The target is nucleoside diphosphate kinase from Hyphomicrobiales.

Target sequence: MSTERTFAMIKPDATRRHLVGQILEMAGAAGLHVRAMKRLRLDDQDASLMYAEHEGKPWLPEQIAYMTSGAVVAIVFEGQDAITRWRSLMGPTDHTKAPAGTIRNKFAISYRENSVHGSDSPEAAKREIPLFFASSEIA

Starting nanobody, numbered sequentially along its chain: QVQLQESGGGLVQPGGSLRLSCAASGFARGILIWRWYRQAPGEEREFVAFIRQSSGSTNYADSVKGRFTISRDNGKNTLYLQMNSLKPEDTAVYFCVAYRTVNLRSWGQGTQVTVSS

A model of the two together, with the target as the first chain:
């Protein structure tokens, strides 16, 4: 049993529809505790930092356009098995296959406009958290 | 604040080489990502190359792949760009950029590279 941190993001489709409170409530019910949170608008350079390893992929320009289309909320969650727990709560990228009770079943609009992001591994969390938060910003 | 100073630009013939450097000073701890950009007169700023400080993973614009190599000195807060097989279309002011987080980036003042006969 170990407590763990993960990076999460509420994406522009969800912020635009004012879903931040509902998504945070679902996370809390799942035992995920907010340790850091900020609302921000990404420009193209900032959004591209999230996808630096995917440079050259044909889908990347549209993904950057989406991620810069509105505000995002960056979050550090902490809890037992937080990476797996948050990703289970998110549901799969294809929201038509997302189980009932998941964020994407409830709120996702499309494969791209799928409301939330989460680190897919401890390595990804170690990479993503410091992109958005200084250590002093994580309580 | 991170302060960045580029050096190593100059005039070179086609097919030649230059090595650009970018030294970080001030509060340079915690740089996560470095980039090189370039800007030719009357053009928009163009991505050239990227390196992640921790892993050393890199990416390049298609126009420079195989000719340019980005690198960094883990201990000295210095970024490099080795530019080989230079062409007239590589003529530009080259800028380094350092990121500590999103929304917290620093730009250098730029160094001129001119490739002409």
């Amino acid at each position: 049993m170990s407590t763990e941190r993960t990076f999460a993001m509420i994406k522009p489709d969800a912020t635009r529809r004012h879903l931040v409170g509902q998504i945070l409530e679902m996370a809390g019910a799942a035992g995920l505790h907010v340790r850091a949170m900020k609302r921000l608008r990404l420009d193209d350079q900032d959004a591209s930092l999230m996808y630096a390893e995917h440079e050259g992929k044909p889908w990347l320009p549209e993904q950057i356009a989406y991620m810069t289309s509105g505000a995002v909320v960056a979050i550090v969650f902490e809890g037992q098995d937080a990476i797996t727990r948050w990703r289970s709560l998110m549901g799969p990228t294809d929201h038509t296959k997302a189980p009932a009770g998941t964020i994407r079943n409830k709120f996702a609009i499309s494969y791209r406009e799928n409301s939330v992001h989460g680190s897919d591994s401890p390595e990804a969390a170690k990479r993503e958290i410091p992109l958005f938060f200084a250590s002093s910003e994580i309580a | 604040q991170v302060q960045l100073q580029e050096s190593g630009g100059g005039l070179v013939q086609p097919g030649g080489s230059l090595r650009l450097s970018c030294a970080a000073s001030g509060f340079a701890r915690g740089i996560l990502i470095w980039r090189w950009y370039r800007q030719a007169p009357g053009e928009e700023r163009e991505f050239v190359a990227f390196i992640r400080q921790s892993s050393g993973s890199t990416n390049y614009a298609d126009s420079v792949k195989g000719r340019f190599t980005i690198s960094r000195d883990n201990g000295k807060n210095t970024l490099y760009l080795q530019m080989n097989s230079l062409k007239p279309e590589d003529t530009a002011v080259y800028f380094c950029v350092a990121y500590r987080t999103v929304n917290l980036r620093s730009w250098g003042q730029g160094t001129q590279v001119t490739v002409s006969s």

All structures and binding effects described here are computed rather than measured.

## Design 1

The combined W34→M, N59→T and N103→E substitution reduces predicted affinity for the target. In the starting binder, N59 in CDR2 hydrogen-bonds to the backbone of target A52 and E55, N103 in CDR3 bonds through its own backbone to target D46, and W34 in CDR1 makes no steady contact. The variant has no reliable bound structure, so the loss cannot be traced to one mutation.

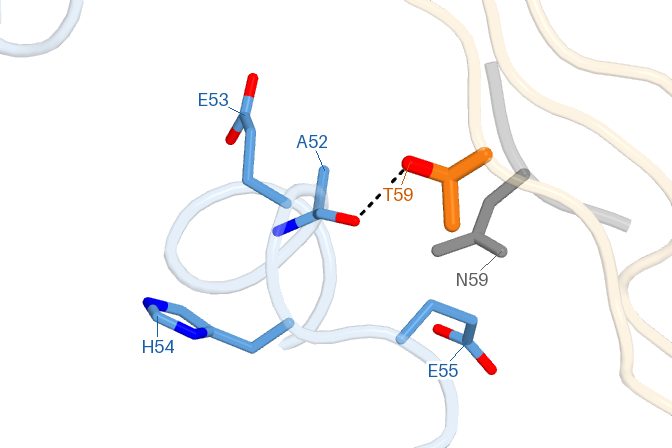
N59→T beside target A52, E53, H54 and E55, with the old side chain gray, the new one orange and target residues blue. Each close-up shows one of several predicted models, with close polar atoms joined by dashes; the text follows the consensus of the predictions, so the two can differ.

## Design 2

The S57→T, N59→D and T101→I variant is modelled as a worse binder than the starting design, still the best so far. Originally, binder S57 grazes target E53, and T101 rests on target L131. An aspartate at 59 may be repelled by target E55, and isoleucine may crowd position 101, but the new contacts are uncertain.

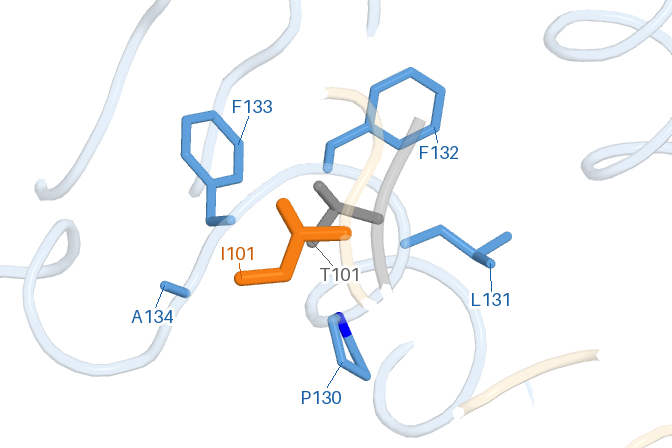
T101→I, overlaid on the earlier pose, near target P130, L131 and F132.

## Design 3

Together, R52→Y, S57→K and Y99→D are predicted to make the binder less sticky toward the target. The mutations remove R52, which forms a salt bridge with target E53, and Y99, which hydrogen-bonds to target Q45 and covers L49. Losing either could matter, and whether the new lysine reaches E53 is unresolved.

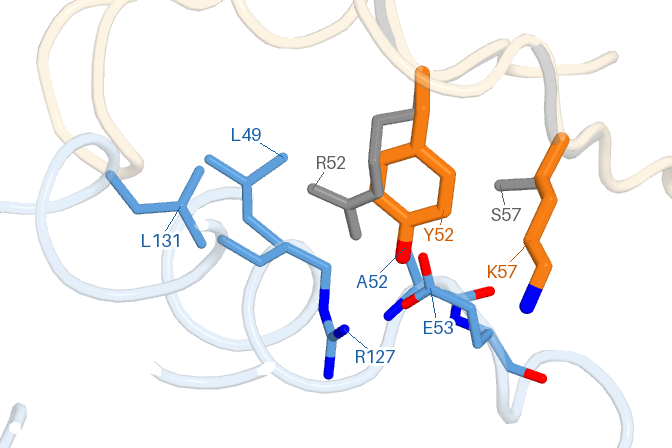
R52→Y and S57→K, overlaid on the earlier pose, near target A52, E53 and R127.

## Design 4

The pair R35→T and N59→T appears detrimental to predicted binding. Binder R35 in CDR1 hydrogen-bonds to target S48, a distance threonine is probably too short to span. The bonds from N59 to the target backbone are also at stake, and no dependable pose separates the two effects.

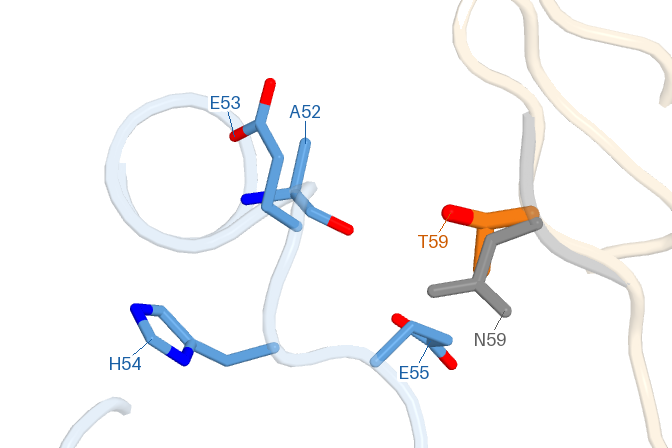
N59→T, overlaid on the earlier pose, beside target A52 through E55.

## Design 5

Computation places the L32→N, R35→Q and S57→D variant below the best design so far. Binder L32 lies against target P130 and L131, a nonpolar patch that should suit asparagine less well. Glutamine shortens the side chain that reaches target S48, and aspartate brings negative charge near target E53, so all three are plausible liabilities.

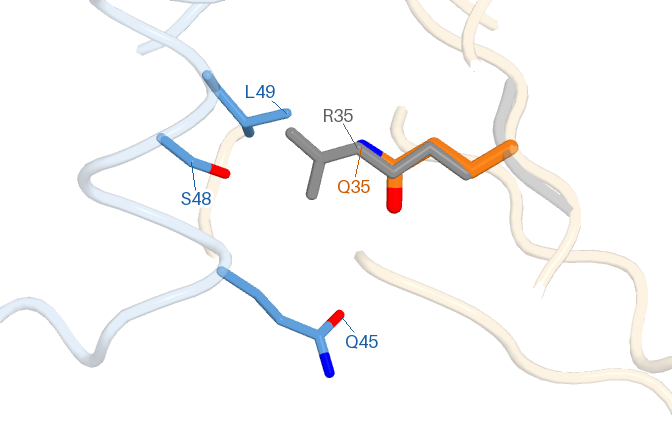
R35→Q, overlaid on the earlier pose, near target Q45, S48 and L49.

## Design 6

The L32→D, N59→R and N103→E substitutions lower the expected affinity. Arginine at 59 could in principle pair with target E55, but the variant settles into no clear binding mode. One possible cost is the charge at 32, where leucine had covered the hydrophobic target residues P130 and L131.

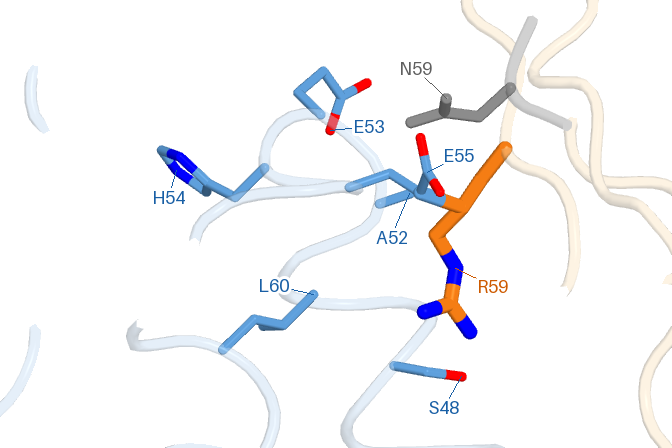
N59→R among target S48, A52, E53 and E55.

## Design 7

With L32→R, F50→L and N59→Y, the nanobody looks in prediction like a poorer binder than the best design so far. Binder F50 in CDR2 sits against target A52, whose backbone also bonds to binder N59. The mutations alter both contacts with this loop and put a charge beside target P130 and L131, though their separate effects are unknown.

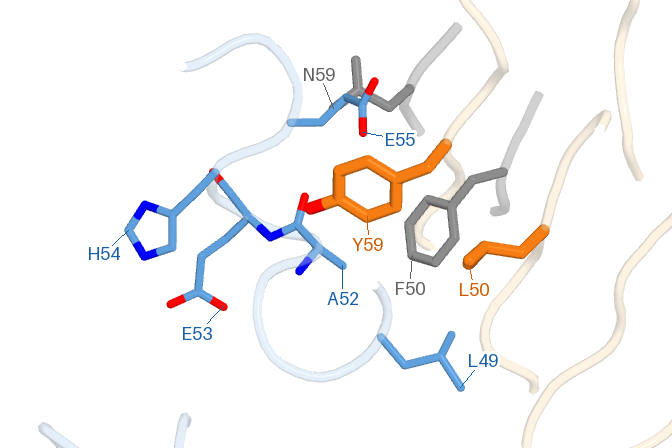
N59→Y and F50→L near target L49, A52 and E55.

## Design 8

In the model, L32→G, T101→S and V102→T weaken the binder's hold on the target. All three original residues meet target L131, with V102 forming a backbone-to-backbone hydrogen bond to it while touching target D46 and F132. Each replacement is smaller or more polar, which suggests a loss of hydrophobic contact around this helix.

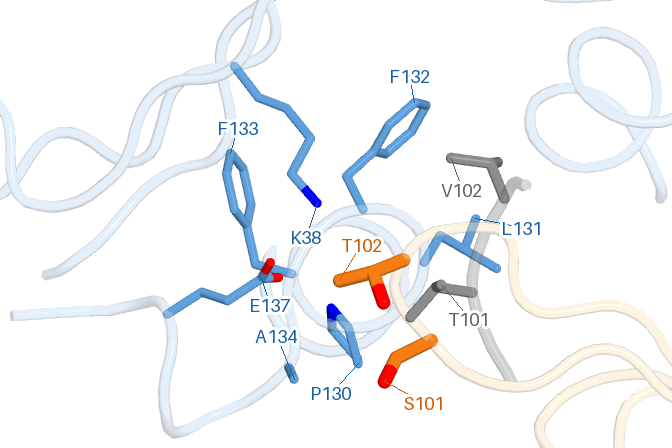
V102→T and T101→S, overlaid on the earlier pose, near target P130, L131 and F132.

## Design 9

V102→S with N103→V appears harmful to computed binding. The original residues bond to target L131 and D46 through their backbones, which the replacements could in principle still do. Serine, however, lacks valine's nonpolar surface for target F132, and a branched residue at 103 might reshape the loop. No trustworthy pose confirms either idea.

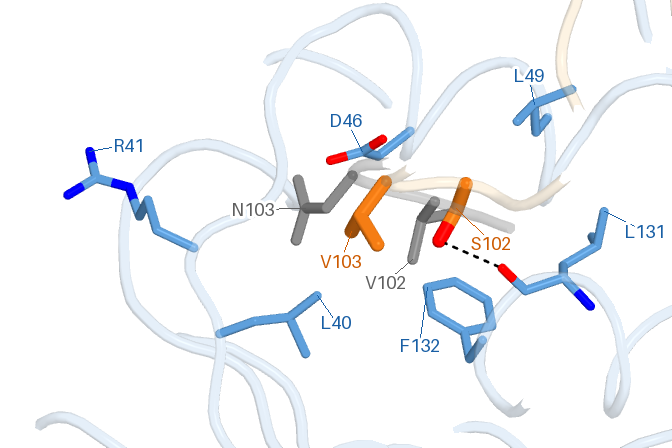
V102→S and N103→V near target D46, L131 and F132.

## Design 10

The predicted ranking puts L32→F, R35→K and Y99→D beneath the best design so far. The first two mutations preserve hydrophobicity and charge, respectively, but change the shapes offered to target P130, L131 and S48. The third is chemically the harshest, replacing an aromatic ring on target L49 with a short acid, although its share of the loss is unknown.

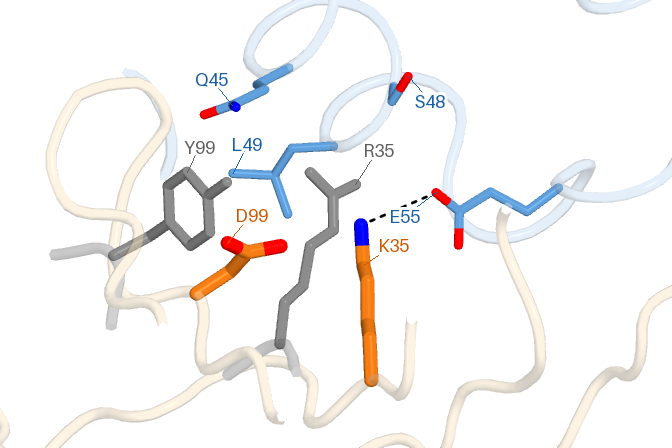
R35→K and Y99→D near target Q45, S48, L49 and E55.

## Design 11

The double substitution I33→V and F50→Q reduces modelled affinity. Binder I33 contacts target L49, and F50 contacts target A52. Both mutations take nonpolar surface away from these neighbouring sites, which may loosen the fit. The starting sequence remains the best design so far.

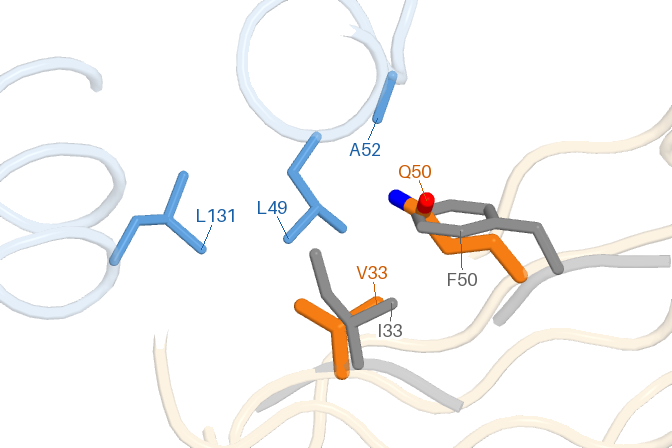
I33→V and F50→Q near target L49, A52 and L131.

## Design 12

The W34→M, N59→T and T101→G variant is predicted to be a far better binder than the best design so far. M34, like the tryptophan, has no steady target contact. T59 stays against target E55 but gives up asparagine's hydrogen bonds. G101 only brushes target D46, L49 and L131, while binder V102 gains a contact with target L42.

These contacts hardly explain so large a gain. Design 1 shares the mutations at 34 and 59, which suggests that glycine lets CDR3 settle more favorably, but the two designs also differ at 103. All three mutations are carried forward.

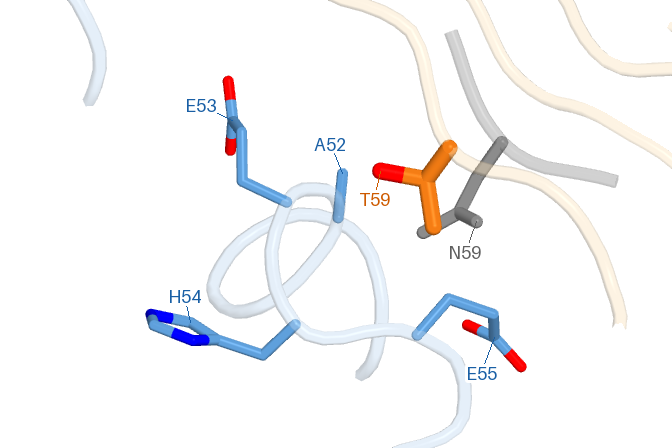
N59→T beside target A52, E53, H54 and E55.

## Design 13

Adding Q53→V, S55→D and N103→E is expected to make the binder stickier toward the target. Binder positions 53 and 55 in CDR2 have no lasting target contact before or after, and E103 keeps the backbone hydrogen bond to target D46. The contacts leave the gain unexplained. N103→E also occurs in designs 1 and 6, a reminder that a combination's result is no verdict on each member. This becomes the best design so far.

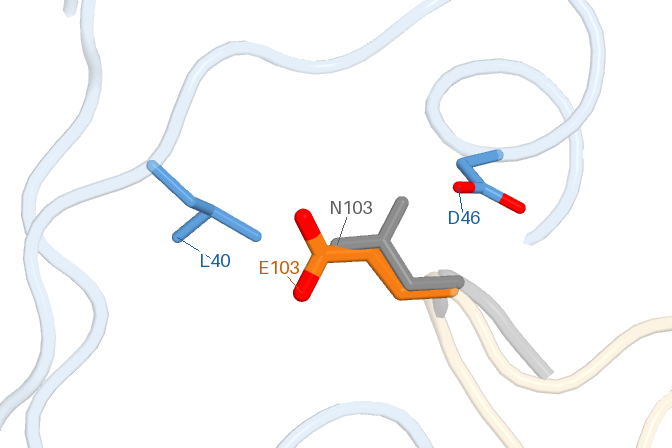
N103→E near target L40 and D46.

## Design 14

The set I33→V, Y99→F and G101→I appears strongly detrimental to predicted binding. Phenylalanine lacks the hydroxyl with which Y99 can bond to target Q45, and valine offers less to target L49. Isoleucine adds bulk where glycine skims target D46, L49, P130 and L131. Crowding there would agree with design 2, but the variant cannot be placed reliably. Design 13 is retained.

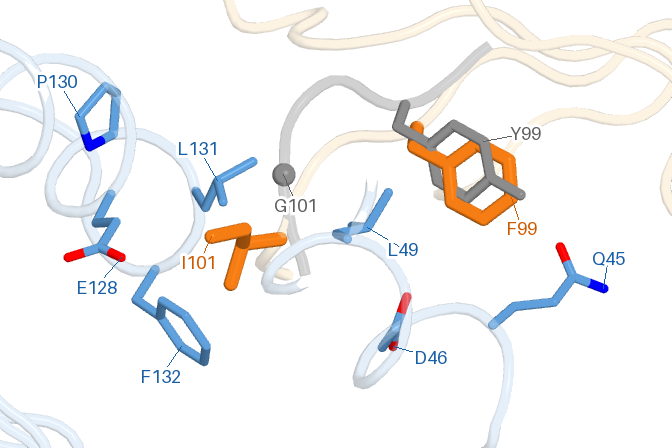
G101→I and Y99→F, overlaid on the earlier pose, near target Q45, D46, L49 and L131.

## Design 15

Computation ranks F50→R with E103→K above the best design so far. R50 keeps the contact with target A52 and adds a hydrogen bond to its backbone. K103 retains the backbone bond to target D46, now also lies against it in a salt bridge, and hydrogen-bonds to the backbone of target R41. Elsewhere, binder Y37 gains a hydrogen bond to target Q45 and Y99 packs against that residue, while V102 loses its contact with target L42. Long, positive hydrogen-bond donors plausibly suit this acidic surface, though neither mutation is tested alone. Both are kept.

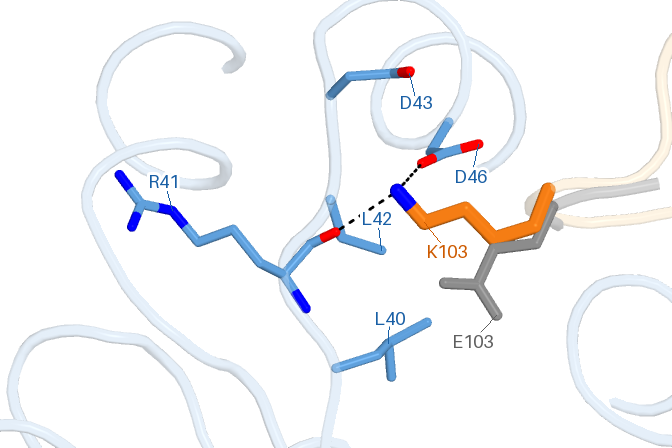
E103→K near target R41, L42, D43 and D46.

## What the target favors

Design 15 is the best overall and is predicted to bind far better than the start. It carries W34→M, F50→R, Q53→V, S55→D, N59→T, T101→G and N103→K.

Final sequence: QVQLQESGGGLVQPGGSLRLSCAASGFARGILIMRWYRQAPGEEREFVARIRVSDGSTTYADSVKGRFTISRDNGKNTLYLQMNSLKPEDTAVYFCVAYRGVKLRSWGQGTQVTVSS

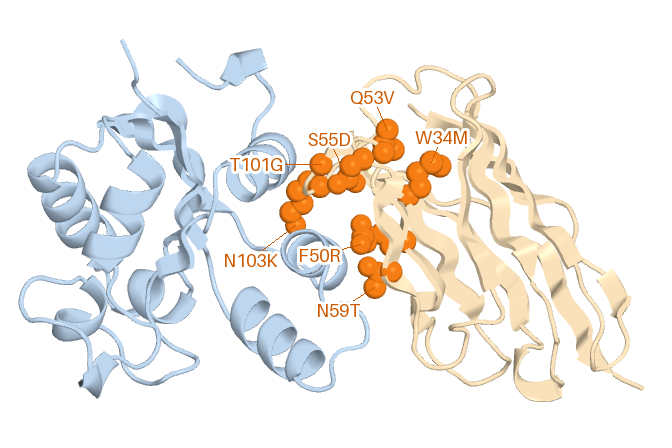
The final complex, with the target pale blue, the binder pale orange and side chains that differ from the start as orange spheres.

The predictions favor a binder that meets the target's acids with long, positive side chains. Binder R35 pairs with target E55 and bonds to S48, R52 pairs with target E53, K103 with target D46, and R105 with target D43 and D46. Binder R50 adds a bond to the backbone of target A52.

They also favor aromatic and aliphatic residues around these charges. Binder Y37, Y99 and W107 surround target Q45, with both tyrosines forming hydrogen bonds, while binder F47 and T59 lie against target E55. Binder I33 and Y99 cover target L49, and binder L32 and V102 cover the target patch of P130, L131 and F132. Glycine is the residue at binder position 101 in the highest-ranked designs.

The changes to avoid, on these predictions, are polar or charged residues at binder positions 32 and 102, isoleucine at 101, shortening I33, and replacing R35 or Y99. Each occurs only alongside other mutations, so these cautions come from combinations and are not established effects of single residues.